# Side-chain replacements in a minibinder against Mrt4

The target was ribosome assembly factor Mrt4 from Rhodosorus marinus.

Target sequence: MPRSKRDRRVTLAKAGKKVLTRDVKSKIVDEIRGAVDRYGNAYVLEIENSRNELLNNARSVFKNSKFYFGRNQICKVALGVDTSSEYADGISEIGKHLSGQTCLLFTDRDFETVKSDLQSCEDTTFARSGFVSSEKVVIEKGKLEEFKVSQEAHLRELGLPVSIVKGDVVLLADYTVCTEGETLTPEKAKLLEHRGIQMAVFKLTPICCWKKDEGFELLR

Starting binder sequence: QSPKEIFRRLLFEFLRKYAGNLSFEAFFELFEREMGKNGVELTEQMISAVAEMWDFFSSDEDDDDQ

In silico complex, binder last:
């Protein structure tokens, strides 16, 4: 009788990834619905240039509130996919706006406070590969004081014409990292990161809200 | 409870219990029977919502699939 070998791909998936089973999905839906009950307002926010540390900062700015950064479909099902299935009157309407890079915020804060606090969360961050550069960046020739000799080989791998001169990393010619409108490669994004150039801006932008006493409102 | 509240509550209870364990046809037959016991007539909108939510709950997904 043949005995099948353990499917290594399936085993690795179970070990390395969280699986959204029916029970897990049900728990998340219950948590979101609990937030609908607990808070007076629900906002759909657009997310630009997210980083985990910046998302965590946003959570800390919004004490006594609740963010859900998870999958849009789970959030949509929790709120209701249409008016017939909506968890609270009118709430399924914000679910229609959960597409792309979006999240939910449940809070008792009024909109002017939410807007101000979200603006306080805005910050510059490093652009990733695939980001469309907003500016031309040129590194001028000469001594690169911010780099150690041990980094010289790595900088060459990234495309910089550098050499070691008297124990210093020296750029031998002006080097254009990127131009405006250029889609960054991984190498160019890494160079911008090494130079400390943060051209991306993390933003959370309100799209719409639902309020227990007022219902749906488009905010953008 | 209003008919809408009955529909919402029982739909979620049935999805937790049966999605992925029954065919959609078998699931829907059981759900429709329960709605009938509660005096709730399913509209086409309601049926569409049932199908969409059944699809969502009836499968396992990787967490990074969004």

All structures and binding effects described here were computed, and none was tested experimentally.

## 1. Leu15 to Ala

In the starting binder, which served as the first baseline, Leu15 of helix 1 only grazed target Arg22. Its replacement by Ala was predicted to impair binding greatly. Ala15 still grazed Arg22, but binder Ala19, Met53 and Phe57 lost contacts with target Arg22, Val81 and Val77, respectively. These indirect losses suggested that the leucine helped position other binder residues.

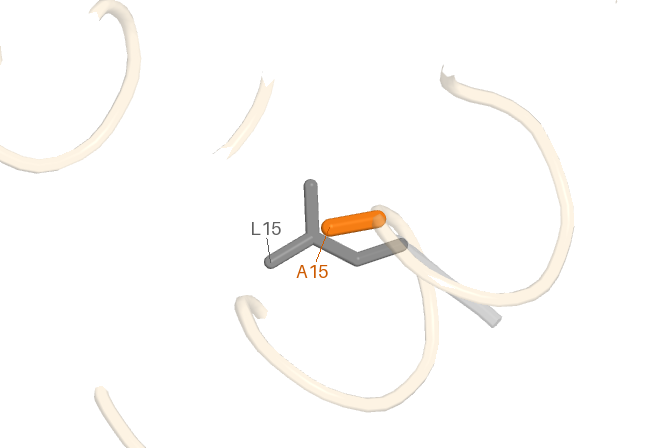
Leu15 to Ala, with the old side chain gray and the new one orange; target residues, blue in other close-ups, are too distant to appear. In every panel, a dashed line is a polar contact in that particular model; the text goes by what most predictions agree on, which may be fewer bonds.

## 2. Phe7 to Asp, Glu61 to Asp, Gln66 to Arg

Binder Phe7, in helix 1, rested on target Ser84 and Ser85. In the binder's C-terminal tail, Glu61 formed salt bridges with target Lys25 and Arg71 and a backbone hydrogen bond with Leu20, while Gln66 brushed Gly70 and Arg71. The mutant was far inferior by the score and could not be placed reliably on the target. Exchanging an aromatic ring for a charge may have contributed, but no replacement was isolated.

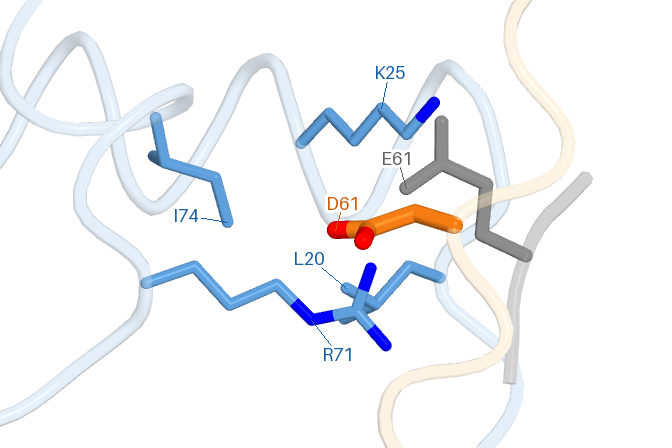
Glu61 to Asp, overlaid on the baseline pose, with target Leu20, Lys25, Arg71 and Ile74.

## 3. Phe12 to Arg, Asp60 to Gln, Glu61 to Ser

Binder Phe12, in helix 1, lay against target Ser26, Val29 and Asp30. In the tail, Asp60 touched target Val19 and Thr21, and Glu61 paired with Lys25 and Arg71. Together, the replacements were predicted to impair binding severely, and the binding mode became uncertain. A charged arginine may have been poorly suited to the surface around target Val29, although the tail also changed.

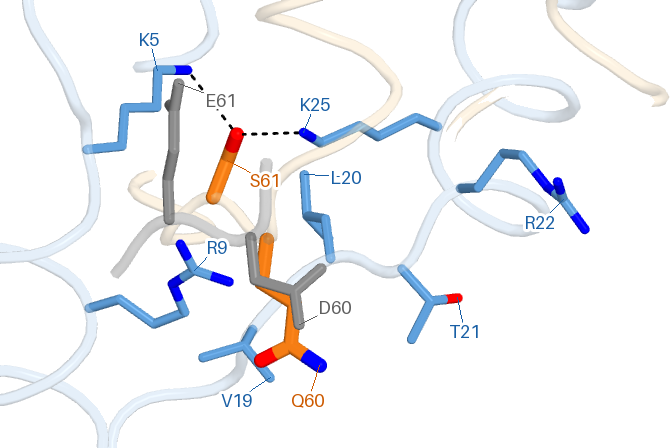
Glu61 to Ser and Asp60 to Gln, with target Val19, Leu20, Thr21, Arg22 and Lys25.

## 4. Phe12 to Met, Arg16 to Met, Gln45 to Met

Binder Phe12 covered target Val29, and Arg16 formed a salt bridge with Asp30. Gln45, in binder helix 3, hydrogen-bonded to target Thr83. Predicted binding was essentially unchanged, and the baseline was retained. Met12 made only light contacts, Met16 lay against target Arg22 and Ser26, and Met45 against Asp82, Thr83 and Ser84. Packing by the flexible methionines may have offset the lost polar bonds.

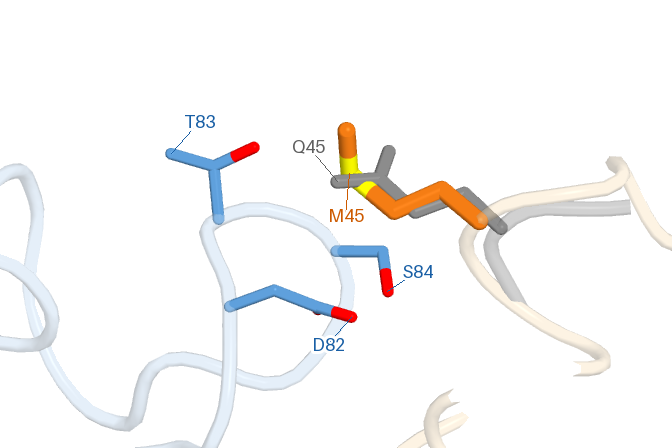
Gln45 to Met, with target Asp82, Thr83 and Ser84.

## 5. Phe7 to Leu, Lys17 to Ala, Asp64 to Phe

Binder Phe7 met target Ser84 and Ser85, whereas Lys17 of helix 1 and Asp64 of the tail only skimmed Arg22 and Arg71, respectively. By the score, this mutant was markedly inferior. Leu7 scarcely reached the serines, Ala17 and Phe64 made faint contacts, and binder Phe57 lost target Arg22. Reduced packing was a plausible cause, which a new salt bridge from binder Lys4 to target Asp89 apparently did not offset.

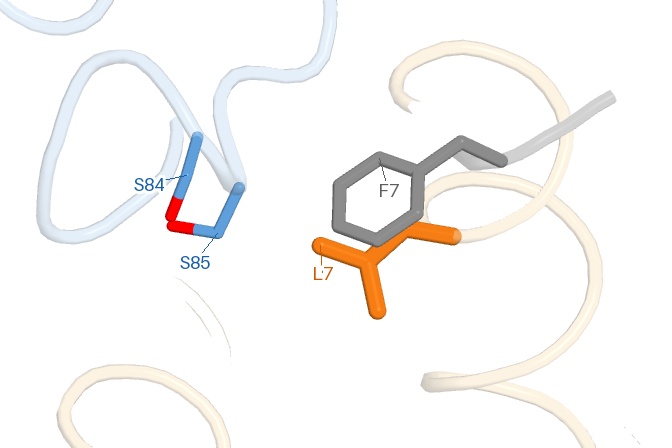
Phe7 to Leu, with target Ser84 and Ser85.

## 6. Phe12 to Lys, Ala19 to Ser, Ser59 to Gly

Binder Phe12 contacted target Val29 and its neighbors, while the loop residues Ala19 and Ser59 made backbone hydrogen bonds to target Arg22 and Lys25, respectively. The combination was predicted to impair binding substantially and yielded no dependable pose. As in mutant 3, a positive charge at position 12 was suspect, though glycine may also have loosened the tail.

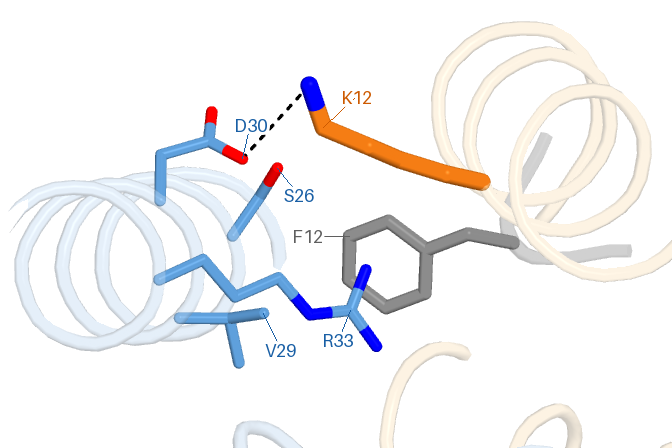
Phe12 to Lys, with target Ser26, Val29, Asp30 and Arg33.

## 7. Phe7 to Ala, Phe56 to Glu, Asp63 to Leu

Binder Phe7 lay on target Ser84 and Ser85, and Phe56 of helix 3 nestled among Lys25, Gln73, Ile74 and Val77. Tail residue Asp63 formed a backbone hydrogen bond with target Lys18. The mutant proved far inferior by the score, with no trustworthy placement. A carboxylate beside the nonpolar Ile74 and Val77 was probably unfavorable, but its effect could not be separated from the others.

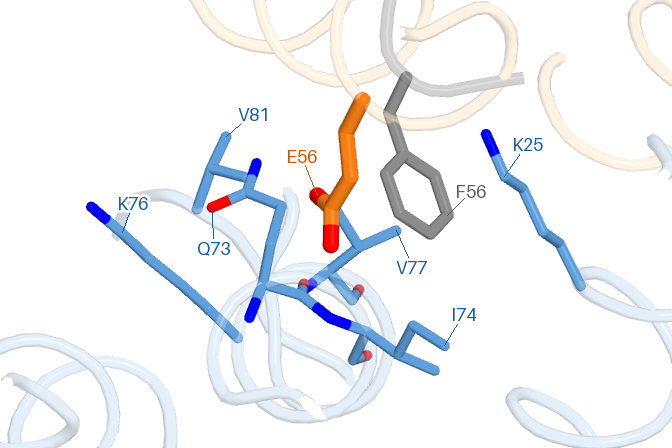
Phe56 to Glu, overlaid on the baseline pose, with target Lys25, Gln73, Ile74 and Val77.

## 8. Phe57 to Tyr, Glu61 to Gln, Asp64 to Tyr

Binder Phe57, in helix 3, sat among target Arg22, Lys25, Ser26, Val29 and Val77. Glu61 paired with target Lys25 and Arg71, and Asp64 grazed Arg71. These replacements were predicted to impair binding strongly, and the complex was poorly defined. The added hydroxyl at position 57 may have fitted badly, or removing two negative charges may have reduced attraction to this basic region.

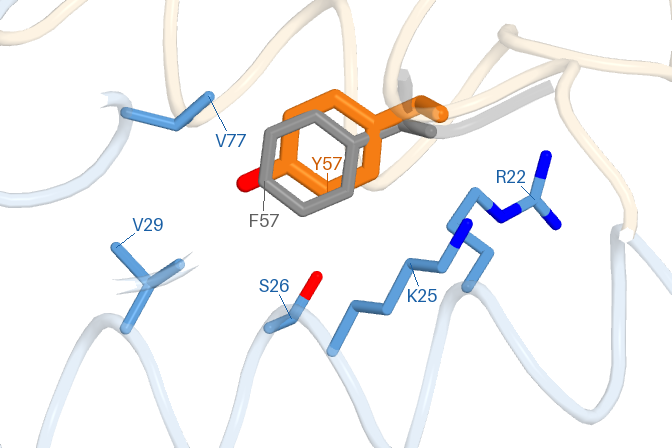
Phe57 to Tyr, with target Arg22, Lys25, Ser26, Val29 and Val77.

## 9. Phe7 to Asp, Arg16 to Glu, Asp60 to Trp

Binder Phe7 touched target Ser84 and Ser85, Arg16 paired with Asp30, and Asp60 lay against Val19 and Thr21. The score ranked the mutant as greatly inferior, and its orientation remained unresolved. Repulsion between binder Glu16 and target Asp30 was one possible cause, alongside the lost phenyl ring and the bulk of tryptophan.

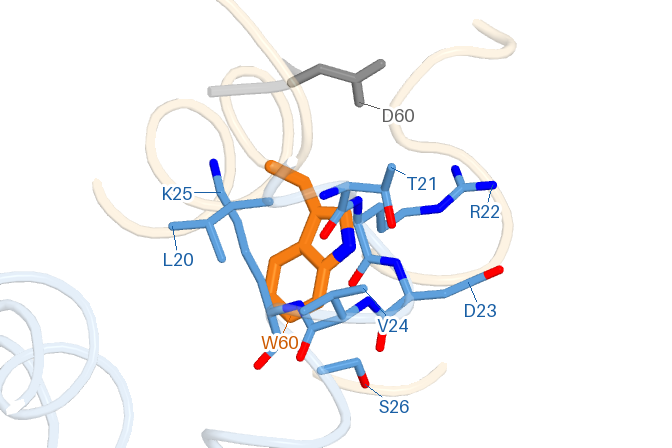
Asp60 to Trp, overlaid on the baseline pose, with target Leu20, Thr21, Arg22 and Lys25.

## 10. Asn21 to Ala, Asp65 to Val, Gln66 to Tyr

Asn21, in the loop after binder helix 1, hydrogen-bonded to target Arg22, while Asp65 and Gln66 at the tail's end lightly touched Arg71. The mutant was predicted to impair binding, though less drastically than mutant 9. Ala21 merely brushed Arg22, and Val65 and Tyr66 found no stable partners. Binder Met53, Phe57 and Asp60 also lost contacts, suggesting that removal of polar groups had loosened the wider interface.

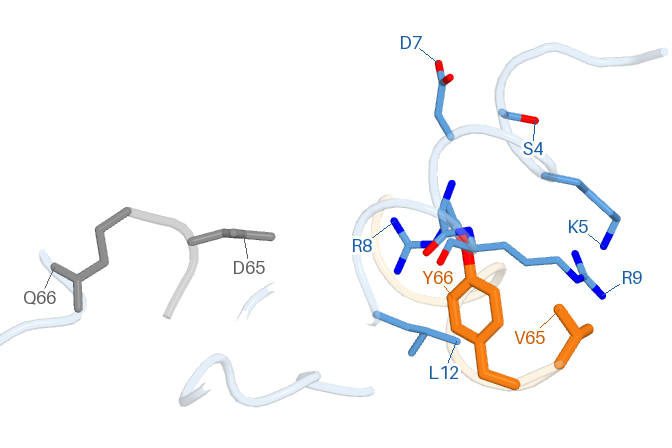
Gln66 to Tyr and Asp65 to Val, with the baseline binder overlaid on the mutant pose and target Lys5, Arg8, Arg9 and Leu12.

## 11. Phe57 to Ala

Binder Phe57 lay between target Val29 and Val77 and also touched Arg22, Lys25 and Ser26. This single replacement was predicted to impair binding profoundly, leaving no credible pose. A methyl group presumably could not fill the space occupied by the ring, which marked Phe57 as a likely hydrophobic anchor.

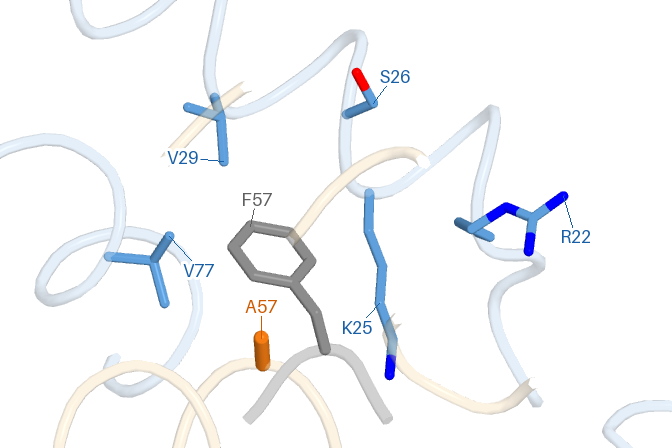
Phe57 to Ala, with target Arg22, Lys25, Ser26, Val29 and Val77.

## 12. Phe12 to Met, Asn21 to Asp, Asp60 to Pro

Binder Phe12 rested on target Ser26, Val29 and Asp30, Asn21 hydrogen-bonded to Arg22, and Asp60 contacted Val19 and Thr21. The mutant was superior by the score and became the baseline, with all three replacements carried forward. Asp21 formed a salt bridge with target Arg22, Met12 shifted to Arg33, and Pro60 lightly touched Val19 and Leu20. The new charge pair or a stiffer tail could have explained the gain, but neither was tested alone.

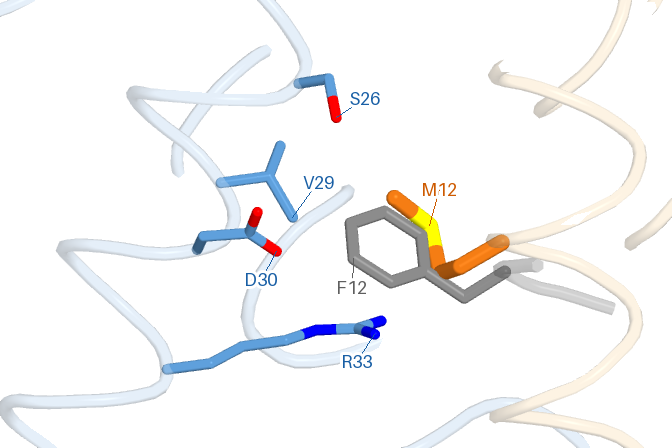
Phe12 to Met, with target Ser26, Val29, Asp30 and Arg33.

## 13. Leu15 to Phe, Gln45 to Val, Ala49 to Thr

Binder Leu15 grazed target Arg22. In helix 3, Gln45 hydrogen-bonded to target Thr83, and Ala49 skimmed Val81, Asp82, Ser84 and Ser85. Relative to the new baseline, the replacements were predicted to impair binding sharply. Thr49 gained hydrogen bonds to target Asp82 and Ser84, but Val45 lost the Thr83 bond, Phe15 remained marginal, and binder Phe57 lost target Arg22. Placing two β-branched residues in a helix, or again altering Leu15, may have outweighed the added contacts.

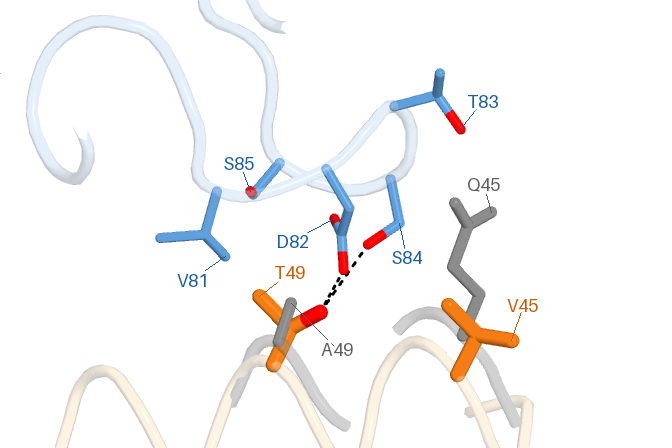
Ala49 to Thr and Gln45 to Val, with target Val81, Asp82, Thr83, Ser84 and Ser85.

## 14. Glu61 to Tyr

Binder Glu61 formed salt bridges with target Lys25 and Arg71 and a backbone hydrogen bond with Leu20. Tyrosine was predicted to improve binding, and this mutant became the baseline. Tyr61 lay against target Lys14 and Lys17 and hydrogen-bonded through its backbone to Lys25. Binder Pro60 and Asp62 gained backbone hydrogen bonds with target Leu20 and Lys18, respectively. The ring probably suited the lysines' long aliphatic chains and favored a shifted tail alignment. Glu61's salt bridges thus appeared dispensable, so their loss alone need not have explained mutants 3 and 8.

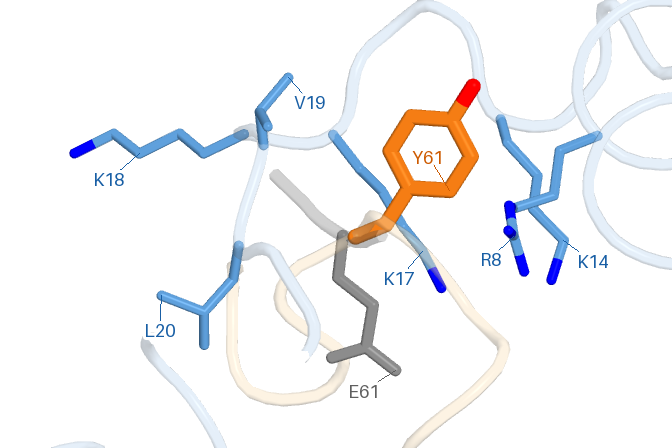
Glu61 to Tyr, with the preceding binder overlaid on the mutant pose and target Lys14, Lys17, Lys18, Val19 and Leu20.

## 15. Gln45 to Arg, Ser58 to Asp, Ser59 to Tyr

Binder Gln45 bonded to target Thr83, Ser58 at the end of helix 3 brushed Arg8, and Ser59 made a backbone hydrogen bond to Lys25. This mutant was far inferior by the score. Arg45 retained only target Ser84, Asp58 had no steady partner, and Tyr59 kept the Lys25 bond. Binder Phe57 lost target Arg22, and Asp65 lost its hydrogen bond to Lys18, suggesting a disturbed helix end and tail.

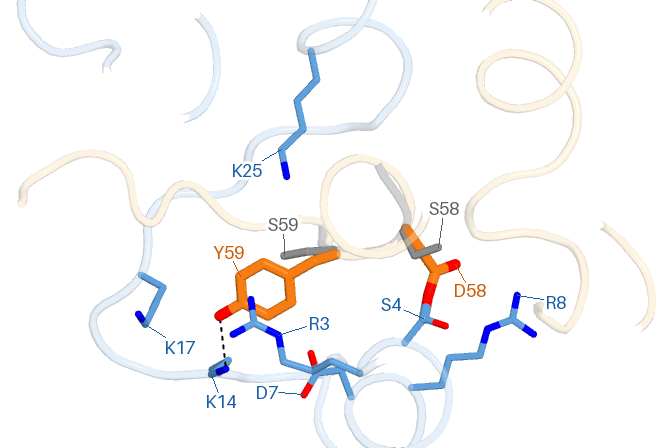
Ser59 to Tyr and Ser58 to Asp, with target Arg8, Lys14, Lys17 and Lys25.

## Final design and target preferences

Mutant 14 was the best design, combining Phe12 to Met, Asn21 to Asp, Asp60 to Pro and Glu61 to Tyr. It was far superior to the starting binder by the score, and its interface was modeled with confidence.

Final binder sequence: QSPKEIFRRLLMEFLRKYAGDLSFEAFFELFEREMGKNGVELTEQMISAVAEMWDFFSSPYDDDDQ

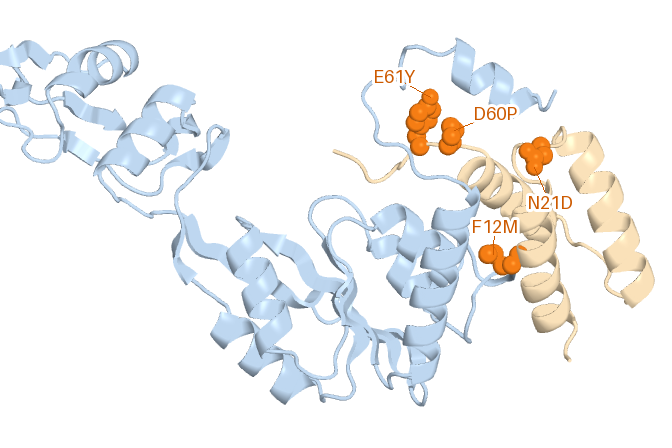
The final complex, with the target pale blue, the binder pale orange and the replaced side chains as orange spheres.

The predictions favored a hydrophobic center, with binder Met53, Phe56 and Phe57 covering target Val29, Ile74, Val77 and Val81; only Phe57 was tested alone. They also favored retaining binder Leu15, despite its minimal contact, and probably Phe7 against target Ser85. Position 12 accepted Phe or Met beside target Val29.

Around this center, the models favored binder Asp21 near target Lys5 and Arg22. Binder Arg16 paired with target Asp30 and Gln45 with Thr83, although methionines were tolerated at both positions in one combination. The preferred tail ran along target Lys18 and Leu20 through backbone hydrogen bonds, with Tyr61 against Lys14 and Lys17, Asp62 and Asp63 pairing with Arg71 and Lys17, and Asp64 bonding to the backbone from Asn72 to Ile74.

The clearest changes to avoid were truncations of binder Leu15 or Phe57 to alanine. Charges at positions 7, 12 or 56, an acid at 16, and nonpolar or aromatic replacements at 63 to 66 were also disfavored, but only in combined mutants, so their individual effects remained uncertain.